# Fitting a nanobody to a DUF3237 domain-containing protein

How can a binder cover greasy surfaces while satisfying the charges beside them? This site on a DUF3237 domain-containing protein from Alphaproteobacteria combines aromatic side chains on strands, a proline-rich loop and scattered charged groups. The binder is a nanobody (VHH). All structures and outcomes here are computed, and none has been tested by experiment.

Target sequence: MTLSRRRAIGLIGAGLPLATAASRLEAEALPAPAAQQPRVYDQPGLEWVMDILPFCTAPESMGGKGGKNGDDQTAADGIREELWPIVGGTFYGRGIKGTVVPGGGDFPVVRPDGVEIIDALYRLRTDDGVQIIIHNMGPRYSENRFRLQPSFNVPGKKYAWLRESVFVATLIYPIPPEIPAPDFGPNANGRLIQVFRIT

Starting binder: QVQLVESGGGSVQAGGSLRLSCAASGYTEDEYFVAWFRQAPGKGDERVAVINLVISLTNYADSVKGRFTISQDNAKNTVYLQMNSLKPEDTALYYCASSPPGVFDRSGYNWGQGTQVTVSS

Modelled complex:
Amino acid sequence: MTLSRRRAIGLIGAGLPLATAASRLEAEALPAPAAQQPRVYDQPGLEWVMDILPFCTAPESMGGKGGKNGDDQTAADGIREELWPIVGGTFYGRGIKGTVVPGGGDFPVVRPDGVEIIDALYRLRTDDGVQIIIHNMGPRYSENRFRLQPSFNVPGKKYAWLRESVFVATLIYPIPPEIPAPDFGPNANGRLIQVFRIT
Amino acid sequence: QVQLVESGGGSVQAGGSLRLSCAASGYTEDEYFVAWFRQAPGKGDERVAVINLVISLTNYADSVKGRFTISQDNAKNTVYLQMNSLKPEDTALYYCASSPPGVFDRSGYNWGQGTQVTVSS
């Protein structure tokens, strides 16, 4: 199945700076609220719901010959596009666990203004056999500072909370040593995606 | 609240083995990780092994890989650390910690009191 082109834009985990994304977000701190009265009528919270450990092999360039991050990898419009193939992994969380299904990928884009956008599309399979499509997209601000908004397409009612909630996520690369992870060999590298529900 | 009690420490000669236990009591249904730490005199602590209780994956510090094995027995709410081929540098206070879901800061862990392991030459 092919997602729309709007969903094909993504961000890679390879150490590209988010300077232009940071510039887009360089807007001054929000104005302080009036000292006597709060301006927040409904303060959202965050609840961790799961960790996802997808494993990727080396990126493949959409640009020129040879397929790596060389100068000829930039499209004529100044956009840099790559595929980071997802070859497996695991996930675990509140009332849910299973594996990352091979065959998806992250299709990050570095725009001409320097903004790096993650755009990952792949499947999860729960240990009881339910398959879930995840689309996880958002900017990278700096080396390990990603702010992502994953969405889920899930059948049935058991995991319906995945399609009924609003989520944000972070990404840490490499997987921290205190987080046990499966072994996909020397040519595949995992990342830790932590998913939080807005409460 | 969750209470963790370590046992199985003691003295052993180099090359020997010990098995430590970390028994949990109280409300344990929400713990996702258990780790063993050790602290030798005059040194900072070191995480030597960790197990994800949900998916049974483990990870080890390089200093103990191949010699130590972490495991769980869900029926007894207990996590074990099997320590083989012990060396004098393994001498330390060993203690376990558990982590509720989404807690990544050590200040939110539940900590045991520790059990002494002494390995003589």

Numbering is sequential along each chain, with no antibody scheme. Every mutation is in the binder, and each design is made from and compared with the incumbent, the best so far.

## F33I

Binder F33, in CDR1, rests against target Y92, I179 and P180. What is the predicted consequence of F33I?

Result: Greatly reduced binding. I33 only grazes target E178 and P180, and binder F104 leaves target W48, although binder D30 gains a salt bridge to target R94. Isoleucine probably cannot span the gap the ring fills.

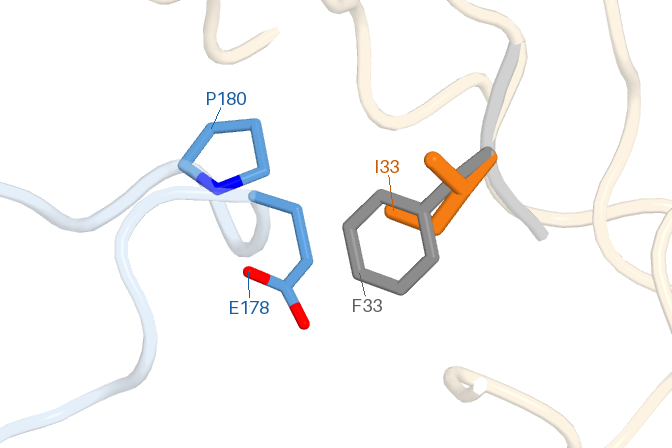
F33I near target E178 and P180, with the old binder laid onto the new pose, old side chain gray, new orange and target residues blue. Each close-up shows one of several predicted models, with close polar atoms joined by dashes; some don't hold up in repeat predictions, and the text doesn't count them.

## F33V

Would replacing the same ring with valine compromise the modelled hold?

Result: Yes, severely. No reliable pose emerges. With its neighbours unchanged, this position seems to need more reach than a short branched chain offers.

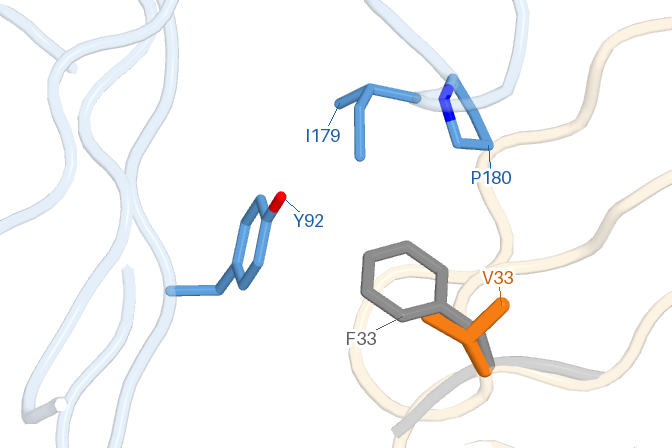
F33V laid onto the earlier pose, with target Y92, I179 and P180.

## E31R, Y32V and V54A

In CDR1, E31 has no steady partner, while Y32 lies against target W48 and G93 and hydrogen-bonds to the backbone of G93 and R94. V54, in CDR2, touches target Y92 and K97. What happens to predicted binding with E31R, Y32V and V54A?

Result: It decreases. R31 finds no partner, V32 touches target W48 and Y92 without the hydrogen bonds, and A54 keeps only a backbone bond to target K97. Lost packing and polar contacts may both contribute.

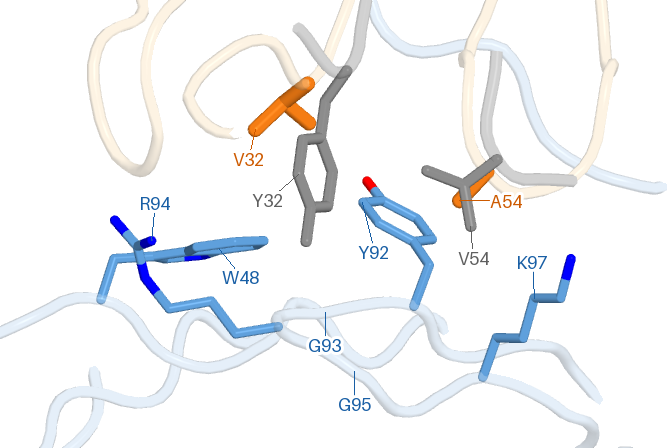
Y32V and V54A beside target W48, Y92, G93, R94 and K97.

## E31Q, F33I and F104L

Binder E31 is unpaired, F33 meets target Y92, I179 and P180, and F104, in CDR3, meets target W48 and Q194. Would you expect these mutations to loosen the hold?

Result: No, the predicted hold tightens, and this becomes the incumbent. Q31 stays unpaired, I33 and L104 both reach target I179, and L104 adds target L192. Binder D30 pairs with target R94. Since F33I alone does badly, its companions evidently matter, perhaps through joint packing around I179.

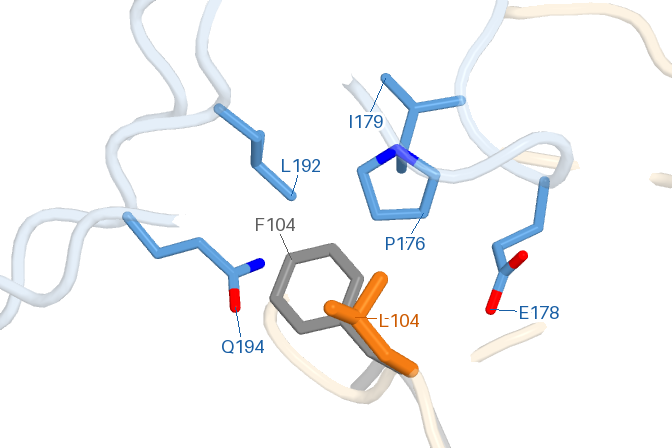
F104L near target I179, L192 and Q194, with the old binder laid onto the new pose.

## Y32F

Binder Y32 packs against target W48 and G93 and hydrogen-bonds to the G93 backbone. Does removing its hydroxyl strengthen predicted binding?

Result: No, it weakens. F32 keeps the packing without the bond, and binder N59 slips off target P180. The hydroxyl appears useful in this setting.

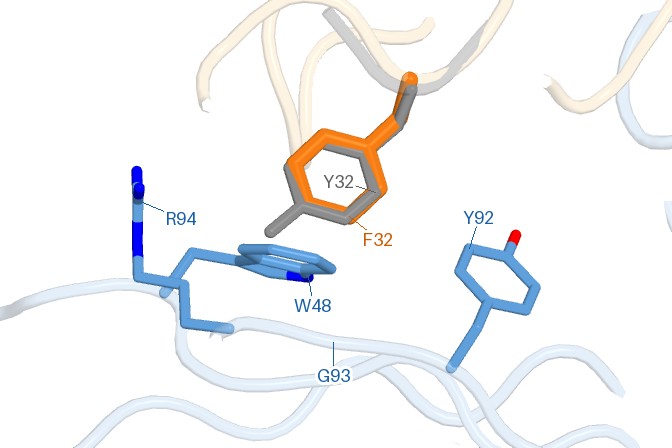
Y32F beside target W48, Y92, G93 and R94.

## D30A, V50I and P101L

Binder D30 pairs with target R94, V50 in CDR2 touches target P180, and P101 in CDR3 touches target W48. If the incumbent acquires these mutations, which way does predicted binding move?

Result: Sharply downward. I50 and L101 keep those partners, but the pose shifts and A30 cannot form the salt bridge. Losing that charge or proline's rigidity could be responsible.

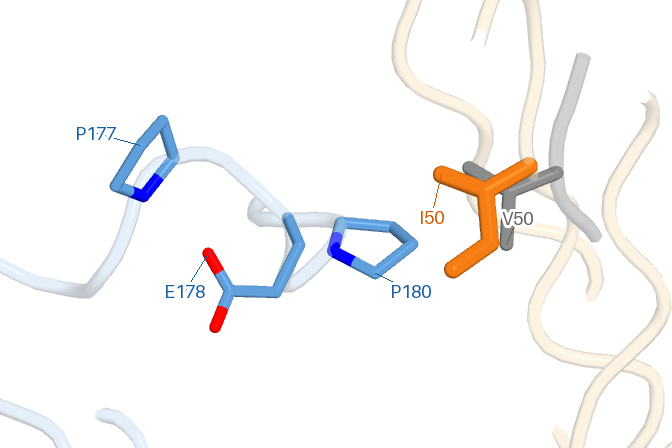
V50I beside target P177, E178 and P180.

## G102L

Binder G102, in CDR3, sits in light contact with target W48, Q194 and F196. What is the predicted effect of leucine here?

Result: Greatly reduced binding, with no dependable pose. The space may be too tight for leucine, or the loop may need a bend that glycine allows.

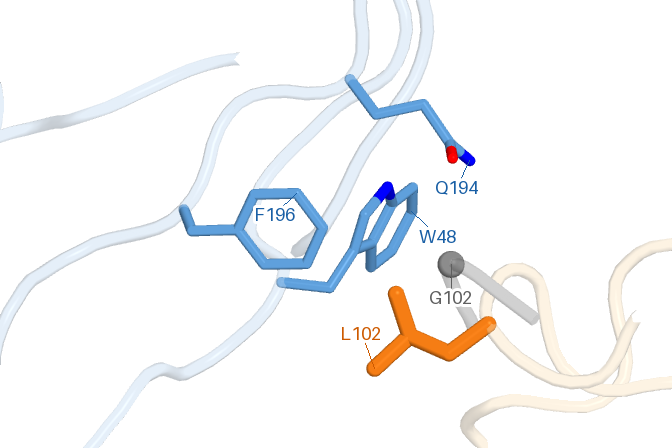
G102L beside target W48, Q194 and F196.

## Y32F, I55L and G108L

Binder Y32 meets target W48 and G93, and I55 in CDR2 lies across target T90, Y92 and K97. G108, in CDR3, has no steady contact. Would these mutations compromise the modelled hold?

Result: Unlikely; it tightens, giving a new incumbent. F32 loses the hydrogen bond but adds target Y92, L55 keeps target T90 and Y92, and L108 has no steady partner. Framework R47 loses its salt bridge to target E178. Y32F alone is unfavorable, so better shared packing on Y92 or an indirect effect of L108 may compensate.

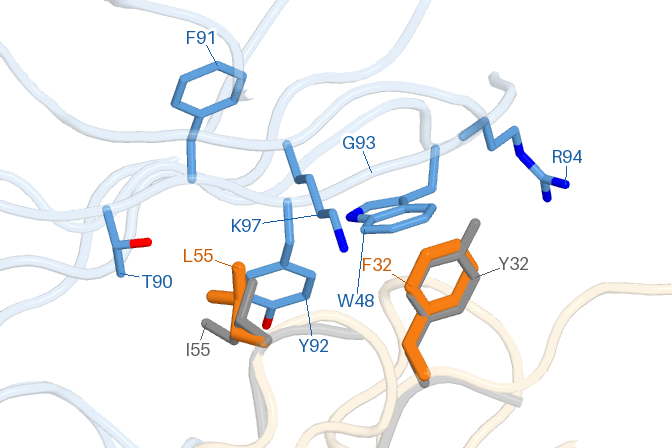
Y32F and I55L beside target W48, T90, Y92, G93 and K97.

## F32R, L104P and Y109I

Binder F32 covers target W48, Y92 and G93, L104 meets target I179 and L192, and Y109 in CDR3 brushes target E178. What happens to predicted binding when all three change?

Result: It falls steeply, and no trustworthy pose remains. Arginine brings charge to an aromatic patch and proline restricts the backbone, but neither cause is isolated.

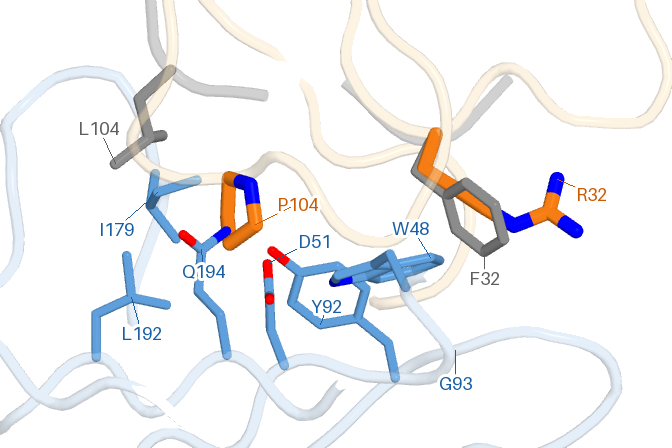
L104P and F32R laid onto the earlier pose, with target W48, Y92, I179 and L192.

## E29D, P101A and G102N

Binder E29, in CDR1, skims target R94. P101 packs against target W48 and R94, and the G102 backbone hydrogen-bonds to target Q194. Would you expect these mutations to loosen the hold?

Result: Yes, it is predicted to loosen greatly. D29 has no partner and A101 keeps only W48. N102 retains the backbone bond, adds hydrogen bonds to target D51 and Y92, and touches target I179. However, the pose shifts and binder L104 leaves target I179 and L192. The new bonds apparently do not repay the disturbed packing.

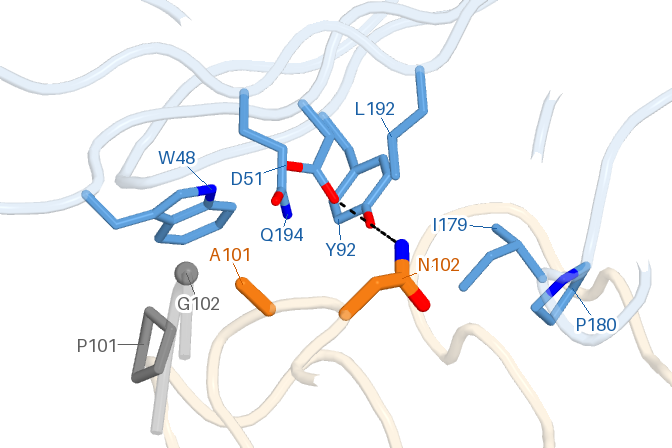
G102N and P101A near target W48, D51, Y92 and Q194, with the old binder laid onto the new pose.

## P101F, G102T and Y109Q

Binder P101 meets target W48 and R94, G102 bonds to target Q194, and Y109 grazes target E178. Do these mutations strengthen predicted binding?

Result: No, it gets much weaker, with no convincing pose. Replacing both proline and glycine plausibly reshapes CDR3.

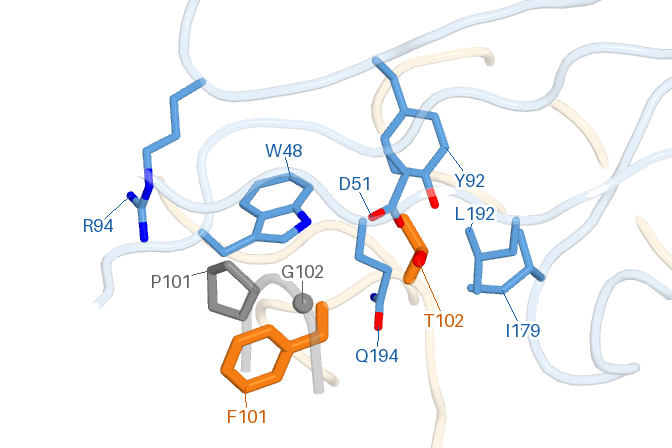
G102T and P101F laid onto the earlier pose, with target W48, R94 and Q194.

## F32Y, I33F and L104F

Binder F32 covers target W48, Y92 and G93, while I33 and L104 share target I179. If all three revert to their starting residues, which way does predicted binding move?

Result: Far downward. Y32 and F33 recover their original contacts, but the pose shifts. F104 touches target Q194 instead of I179 and L192, and binder G102 loses its bond to Q194. The larger rings may keep CDR3 from seating as before.

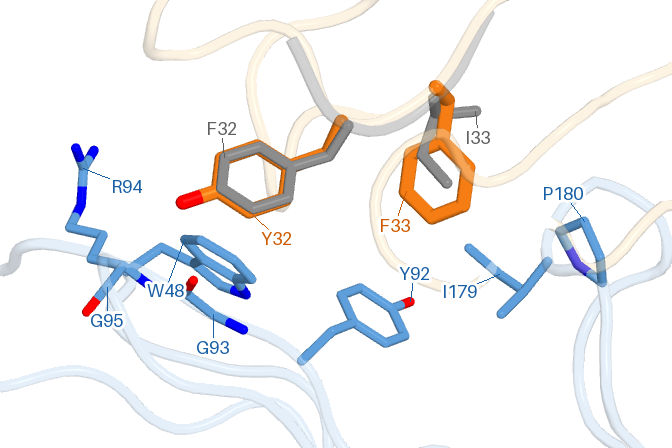
F32Y and I33F near target W48, Y92, G93 and I179, with the old binder laid onto the new pose.

## F32L, L55Y and G102Q

Binder F32 and L55 share target Y92, and G102 bonds to target Q194. What is the predicted consequence of these mutations?

Result: Greatly reduced binding, without a credible pose. Losing the glycine might suffice, so this says little about the other positions.

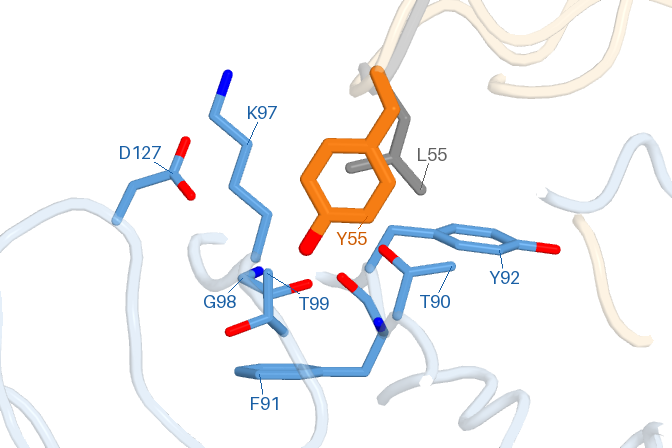
L55Y laid onto the earlier pose, with target T90, Y92 and K97.

## L55V, N59M and L104F

In CDR2, L55 touches target T90 and Y92, and N59 touches target P180. Binder L104 meets target I179 and L192. Would these mutations compromise the modelled hold?

Result: Yes, badly. V55 loses T90, M59 adds target E178, and F104 trades L192 for target P176 and E178. Binder G102 again loses its bond to target Q194, hinting that a ring at 104 displaces the loop.

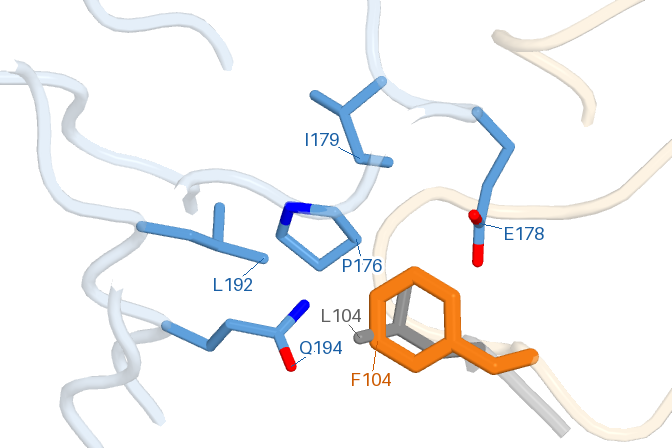
L104F beside target P176, E178, I179, L192 and Q194.

## T58Y, P101W and G102L

Binder T58, in CDR2, lightly touches target P180. P101 meets target W48 and R94, and G102 bonds to target Q194. What happens to predicted binding with larger residues at all three?

Result: It drops sharply, and no reliable pose appears. G102L alone has a similar effect in an earlier design, so the others cannot be judged.

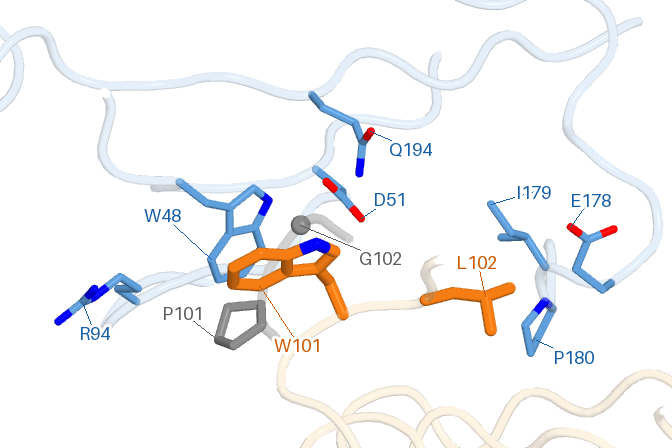
P101W and G102L beside target W48, R94 and Q194.

## S99I

Binder S99, in CDR3, makes no steady contact. Would you expect isoleucine to loosen the hold?

Result: No, the predicted hold tightens, and this becomes the incumbent. I99 packs against target E178, as binder V50 now does. Binder R47 regains its salt bridge to E178 and N59 bonds to the target P177 backbone, although L104 leaves target L192. Isoleucine probably supports the nonpolar stem of the glutamate while leaving its charge free to pair.

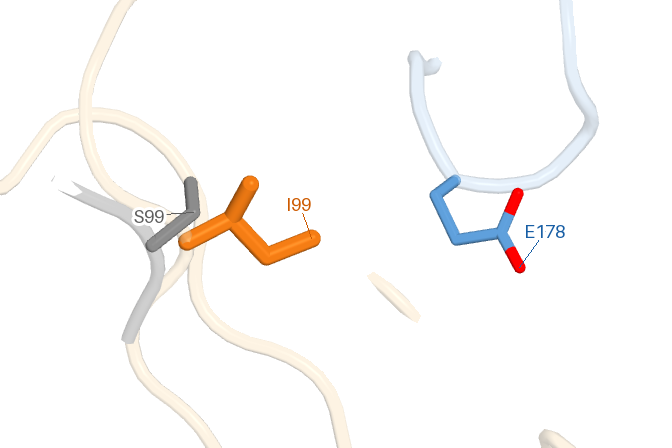
S99I beside target E178.

## Y109L

Binder Y109 only brushes target E178. Does leucine strengthen predicted binding?

Result: No, it weakens. L109 has no steady partner, though binder V54 gains target Y92 and L104 gains target E178. The contacts do not explain the decline.

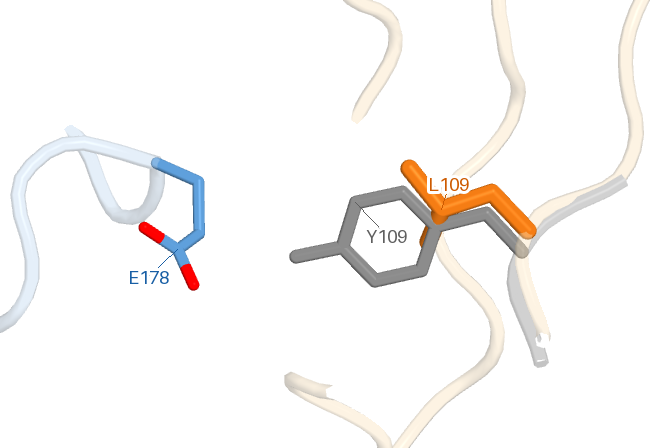
Y109L beside target E178.

## The final design

The best design carries E31Q, Y32F, F33I, I55L, S99I, F104L and G108L. It is predicted to bind far better than the start, with a confidently modelled interface.

Final binder: QVQLVESGGGSVQAGGSLRLSCAASGYTEDQFIVAWFRQAPGKGDERVAVINLVLSLTNYADSVKGRFTISQDNAKNTVYLQMNSLKPEDTALYYCASIPPGVLDRSLYNWGQGTQVTVSS

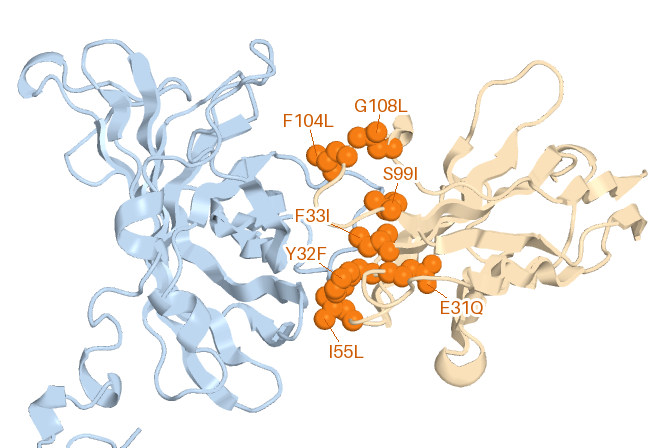
The final complex, with the target pale blue, the binder pale orange and side chains that differ from the start as orange spheres.

## What this target wants

On the target's strands, the predictions favor an aromatic ring at binder 32 against W48 and Y92, with leucine at 55 across T90, Y92 and K97. In CDR3, they favor keeping P101 against target W48 and G102 with its backbone bonded to target Q194.

Along the target's proline-rich loop, they favor aliphatic side chains: binder I33 on I179, L104 near P176, I99 on E178, and V50 and L57 on P180. I33 and L104 are best treated as a pair, since shrinking 33 alone does poorly. Complementary charges frame this packing, with binder D30 opposite target R94 and binder R47 and R106 opposite target E178.

The predictions discourage replacing binder G102, restoring a ring at 104 or swapping Y109 for leucine. Every design that changes P101 also fares badly, though always alongside other mutations. Extra contacts are no guarantee of better predicted binding when the pose shifts to make them.